The target was ribose-phosphate pyrophosphokinase from Candidatus Methanofastidiosa.

Target sequence: MEDFTFHSIFQSLKEIKISFDFDIVVGIARGGIIPSSILSFIYEKELFLIWLNLYGEGMPPKRIQEKPKLMRPFKGDFSGKKILLVDDLSKTGETIEFAKRILKEKGASEIKSLVLVGKGDYSLAEFKGCVKFPWKF

Starting binder sequence: SESEEAKLILKAFRRLRKIKNQDDEDQKEIIKVLVEAMREDDRSALKKLLAAARERGDEGLAKILEEGIEEFEKD

Every structure and outcome below was computed by prediction, and nothing was measured in the laboratory.

The first variant, M38I+E40R, changed two binder loop residues, neither in steady contact with the target. It was predicted to leave the stability of the complex essentially unchanged, and the starting binder remained the working design. Ile38 also made no lasting contact, while Arg40 lay near the like charge of target Lys136, apparently at little net cost.

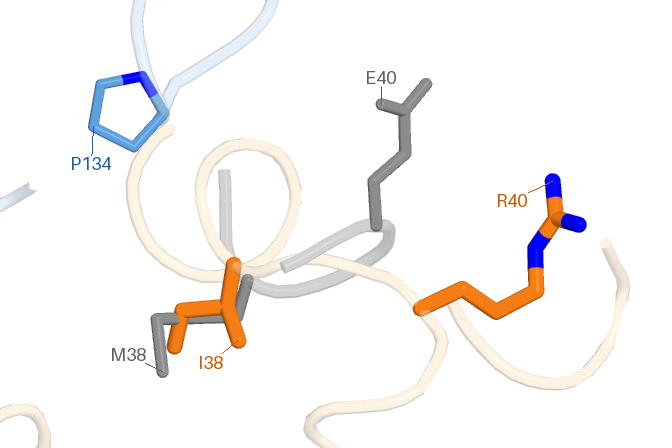
M38I+E40R near target Pro134, with the old binder overlaid on the new pose; old side chains are gray, new ones orange and target residues blue. Each close-up shows one of several predicted models, with close polar atoms joined by dashes; the text counts only contacts that most of the models share.

E5L+L16F altered the binder's first helix, where Glu5 rested against target His7 and Leu16 against target Ile33 and Ser37. The pair was predicted to destabilize the complex severely. No reliable binding arrangement emerged, so contacts could not explain the loss, although phenylalanine may have been too bulky for the leucine site.

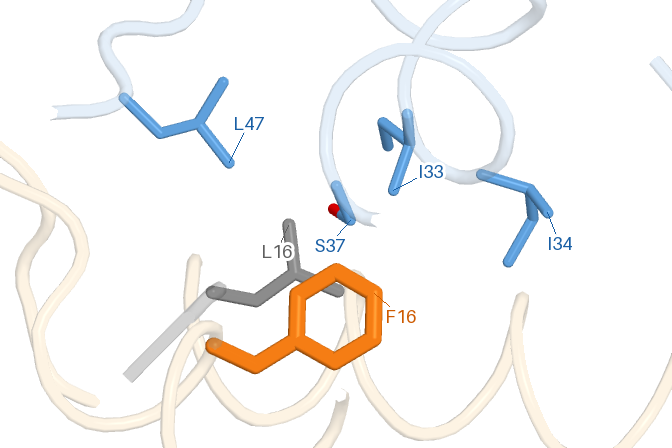
L16F with target Ile33, Ile34, Ser37 and Leu47.

L8V+A12K+L16K+E36K replaced binder Leu8, which touched target Phe10, along with Ala12 and Leu16, which flanked target Ser37, and Glu36, which formed a salt bridge with target Arg30. Strong destabilization was predicted, and the binder could not be placed with confidence. The lysines plausibly put charge into a largely nonpolar patch and turned attraction to target Arg30 into repulsion.

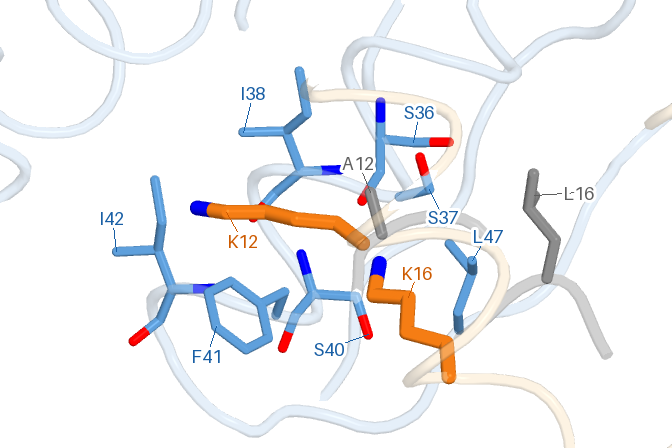
A12K and L16K overlaid on the earlier pose, near target Ser37, Ile38, Phe41 and Leu47.

In E5D+E36Q+A37T, the outgoing binder residues had contacted target His7, Arg30 and Pro134, respectively. This variant was predicted to stabilize the complex and became the working design. Asp5 added a hydrogen bond to target His7, Gln36 traded the salt bridge for contact with target Phe137, and Thr37 reached target Phe6 and Ile34 as well as Pro134. Binder Leu8 also gained target Phe6. The added bond and fuller packing probably both helped, but no single swap could be credited.

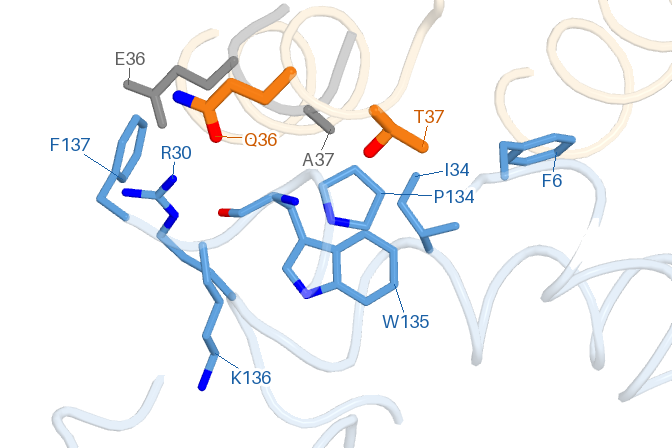
E36Q and A37T with target Phe6, Arg30, Ile34, Pro134 and Phe137.

L8W+D26Y+E29Y+V33Y introduced four aromatic side chains. Binder Leu8 had touched target Phe6 and Phe10, Asp26 and Glu29 had paired with target Arg72 and Arg30 beside Trp51, and Val33 had met target Arg30, Ile33, Ile34 and Trp135. The prediction was a heavily destabilized complex with no dependable pose. Crowding and the removal of two salt bridges were possible causes.

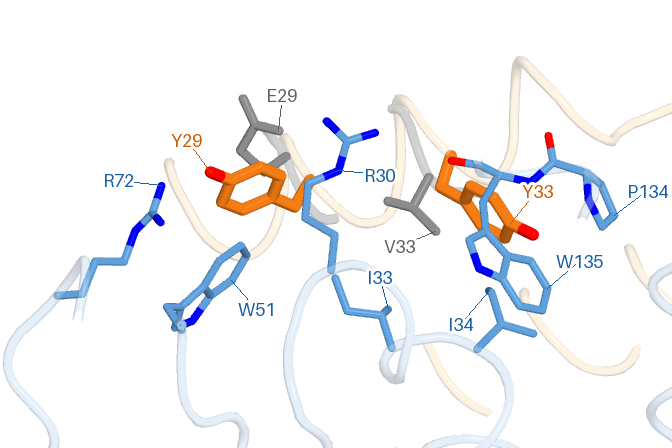
E29Y and V33Y overlaid on the earlier pose, near target Arg30, Ile33, Ile34, Trp51 and Trp135.

D5L+L8S+E29P replaced the binder residues that hydrogen-bonded to target His7, lay against target Phe6 and Phe10, and paired with target Arg30. These swaps were predicted to destabilize the complex greatly, leaving its geometry uncertain. Leucine cannot form the side-chain hydrogen bond, serine offers little nonpolar surface, and proline may have disrupted the binder's second helix.

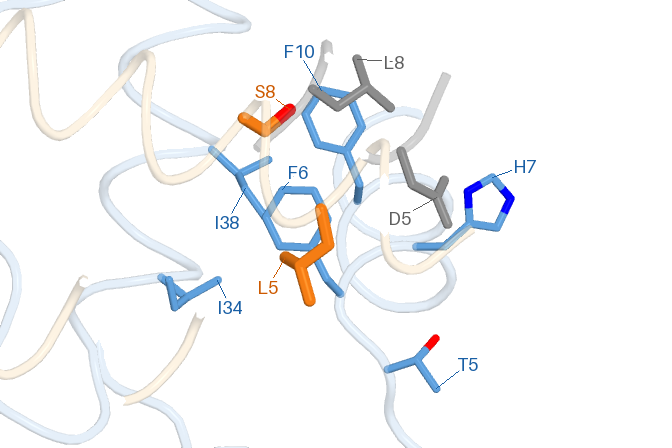
D5L and L8S overlaid on the earlier pose, near target Phe6, His7 and Phe10.

L8N+R15I+E29M+Q36D again changed binder Leu8 and Glu29, together with Gln36, which touched target Phe137, and Arg15. That arginine lay against target Phe41 and hydrogen-bonded to target Ser40 and the Lys45 backbone. A large loss of stability was predicted, again without a trustworthy pose. Isoleucine lacks arginine's reach and hydrogen-bond donors, which may have compounded the other losses.

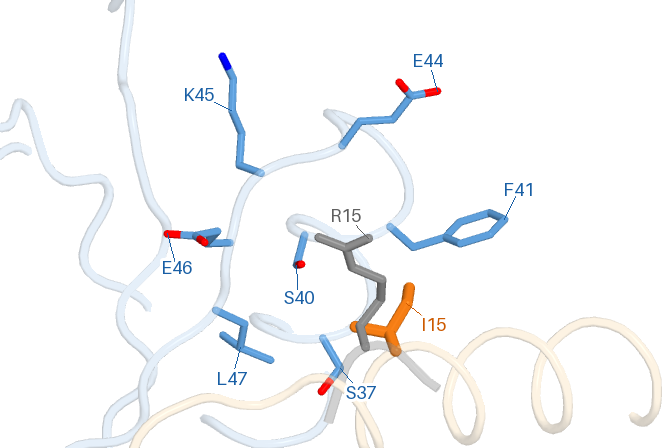
R15I with target Ser40, Phe41, Glu44 and Lys45.

Of the binder residues changed in D26Q+K32R+M38L+L61Q, only Asp26 steadily engaged the target, touching Trp51 and forming a salt bridge with Arg72. The combination was predicted to stabilize the complex and was carried forward. Gln26 still lay against both target residues, and binder Asp23 took over the salt bridge, while binder Gln36 lost target Phe137. Sharing target Arg72 between two side chains may have helped, though the other three swaps, which made no steady contacts, could have acted through the binder's fold.

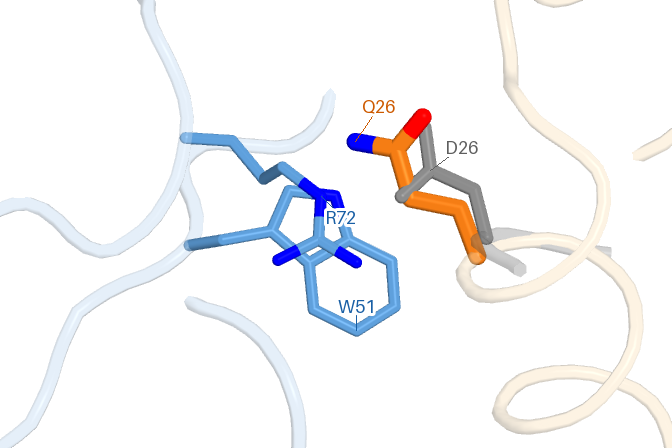
D26Q with target Trp51 and Arg72.

I9L+L16S+Q22Y+R39Y replaced binder Ile9, on target Phe6, and Leu16, on target Ile33, Ser37 and Leu47. Binder Gln22 had only grazed target Leu49, and Arg39 had no steady partner. The variant was predicted to destabilize the complex sharply. Leu9 kept its contact, but Ser16 merely brushed target Leu47, neither tyrosine engaged the target, and binder Asp23 lost its salt bridge. Lost nonpolar packing at position 16 was a likely contributor.

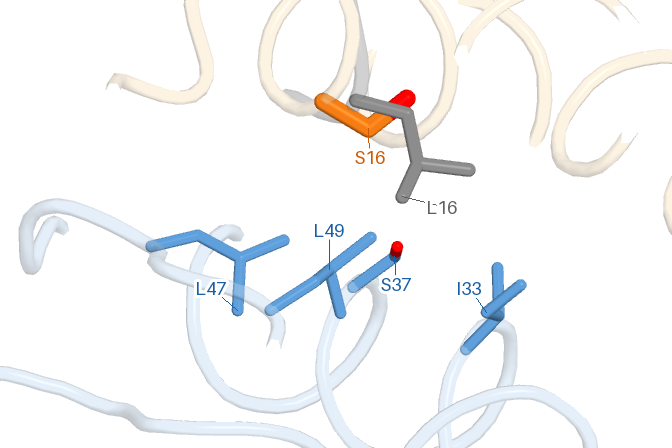
L16S with target Ile33, Ser37, Leu47 and Leu49.

L16V+I19Y changed the same leucine and binder Ile19, which rested on the target strand residues Leu47 and Leu49. Destabilization was predicted here too, though less severe. Val16 retained only a faint contact with target Ser37, and Tyr19 touched target Leu47 and Phe48 but not Leu49. Valine was probably too short to span the leucine site.

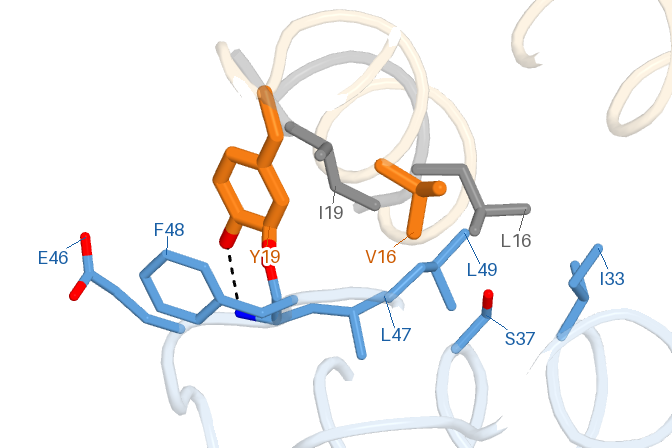
L16V and I19Y with target Ile33, Ser37, Leu47, Phe48 and Leu49.

D5L+I9L+L16Y+E29P affected the binder's contacts with target His7, Phe6, the patch around Ile33, and Arg30 and Trp51, respectively. The complex was predicted to be far less stable, and no credible pose was found. A bulky ring at position 16, a helical proline and the loss of two polar interactions could each have contributed.

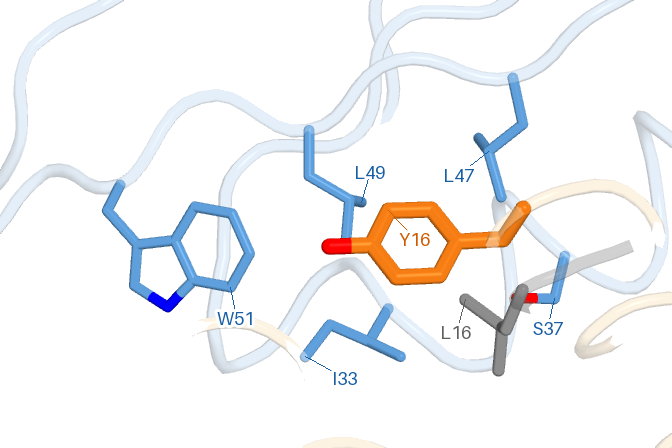
L16Y with target Ile33, Ser37, Leu47, Leu49 and Trp51.

Q22M+Q26H exchanged two binder glutamines, the first at the fringe of target Leu49 and the second against target Trp51 and Arg72. The pair was predicted to destabilize the complex. Met22 nevertheless reached target Trp51, and His26 kept both contacts while adding a hydrogen bond to target Arg72. Binder Asp23 lost its salt bridge to that arginine, which may have outweighed these gains.

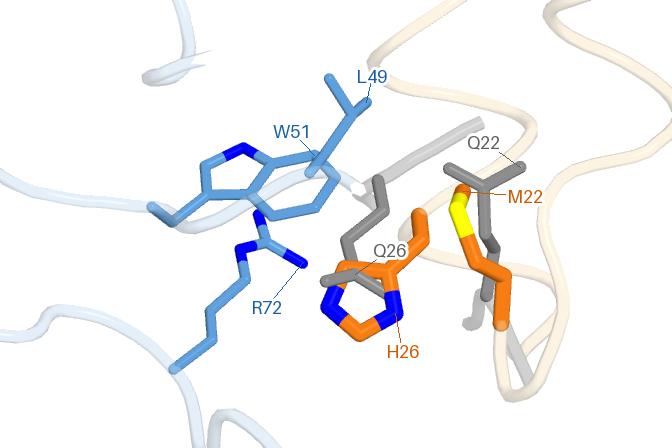
Q22M and Q26H with target Leu49, Trp51 and Arg72.

In Q27R+L34V, binder Gln27 had no persistent target contact and Leu34 lay against target Ile34. The swaps were predicted to stabilize the complex and joined the working design. Arg27 stayed off the target and Val34 only skimmed target Ile34, but binder Asp5 gained target Phe6 and Ala12 gained target Ile38. The smaller valine may have let the first helix settle closer, although the contacts at the swapped positions did not themselves explain the gain.

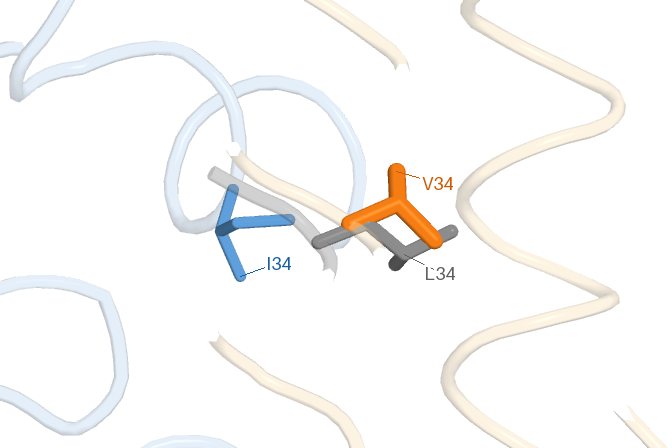
L34V with target Ile34.

A12L+K20E+V33A replaced binder Ala12, on target Ser37 and Ile38, Lys20, then without a steady partner, and Val33, on target Ile33, Ile34 and Trp135. Pronounced destabilization was predicted. Leu12 kept the alanine's contacts, but Ala33 lost all three of the valine's, and Glu20 sat near the like charge of target Glu46. Binder Asp5 also lost target His7. Poorer packing and charge repulsion probably outweighed new hydrogen bonds from binder Glu20 and Asn21 to the target backbone.

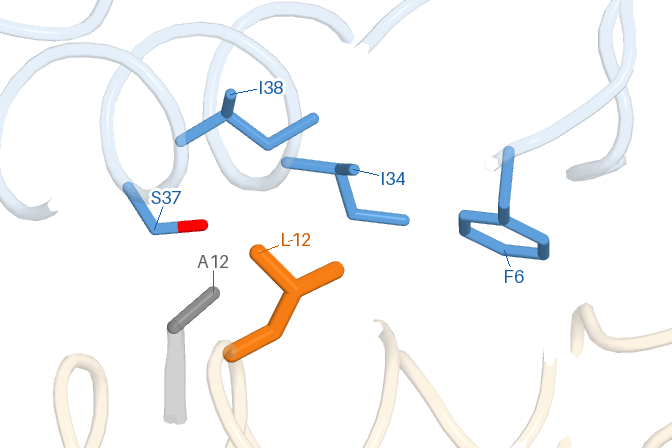
A12L with target Phe6, Ile34, Ser37 and Ile38.

I9V+Q22E+E29F+Q36T changed binder residues that touched target Phe6, the edge of Leu49, Arg30 and Trp51, and Trp135, respectively. The set was predicted to destabilize the complex substantially. All four new residues found partners, with Glu22 hydrogen-bonding to target Trp51 and Phe29 lying against target Arg30, Trp51 and Phe137. However, the salt bridge to target Arg30 disappeared and binder Leu16 lost target Leu47, suggesting that the extra packing was a poor substitute.

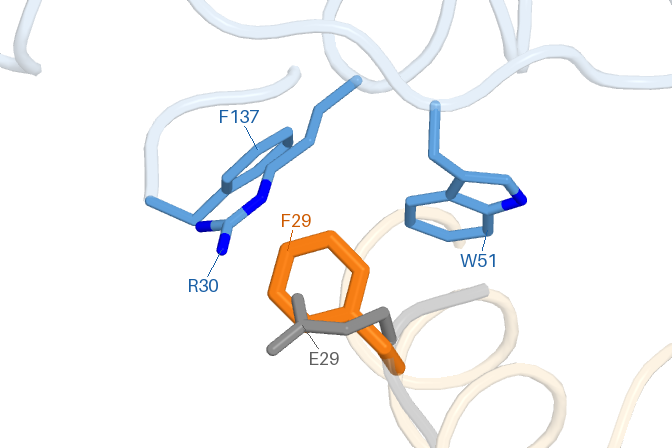
E29F with target Arg30, Trp51 and Phe137.

D5V+L8M+L16N altered three first-helix binder residues that together covered target Phe6, His7, Phe10, Ile33, Ser37 and Leu47. The predicted result was a greatly destabilized complex. The binder shifted: Val5 lost target His7, Met8 traded target Phe6 for Phe41, and Asn16 lay against target Glu46 and Leu47. Binder Arg15 also lost its hydrogen bond to target Ser40. These side chains appeared unable to hold the helix in its earlier position.

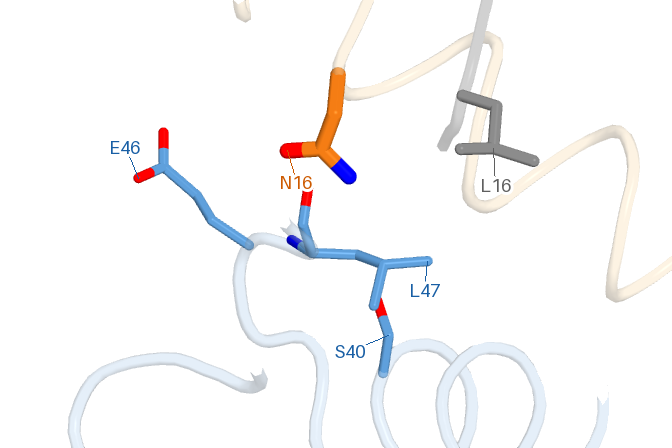
L16N with target Ser40, Glu46 and Leu47, with the old binder overlaid on the new pose.

The best design combined E5D+E36Q+A37T, D26Q+K32R+M38L+L61Q and Q27R+L34V. It was predicted to form a far more stable complex than the starting binder, with a confidently modelled interface.

Final binder sequence: SESEDAKLILKAFRRLRKIKNQDDEQRKEIIRVVVQTLREDDRSALKKLLAAARERGDEGQAKILEEGIEEFEKD

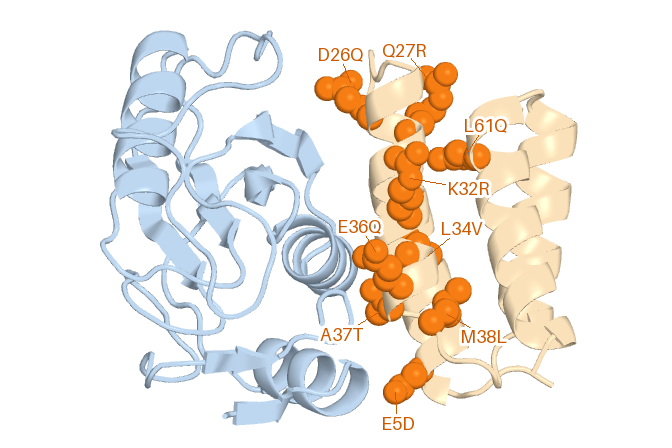
The whole final complex, with the target pale blue, the binder pale orange and side chains that differ from the start as orange spheres.

Overall, the predictions favored medium-sized aliphatic side chains over the target's nonpolar surface: binder Leu8 and Ile9 at target Phe6, Leu16 at target Ile33, Ser37 and Leu47, Ile19 and Ile30 at target Leu49, and Val33 at target Ile33, Ile34 and Trp135. Small residues suited binder positions 12, 34 and 37. Around this core, the favored polar contacts joined binder Asp5 to target His7, Arg15 to target Ser40 and the Lys45 backbone, Asp23 to target Arg72, and Glu29 to target Arg30, with neutral glutamines at binder positions 26 and 36.

The predictions disfavored every variant that replaced binder Leu8, Leu16 or Glu29. They also argued against enlarging Ala12, resizing Val33, placing proline in the second helix or bringing an acidic residue near target Glu46. Because swaps were always tested in groups, these preferences remained inferences about individual positions.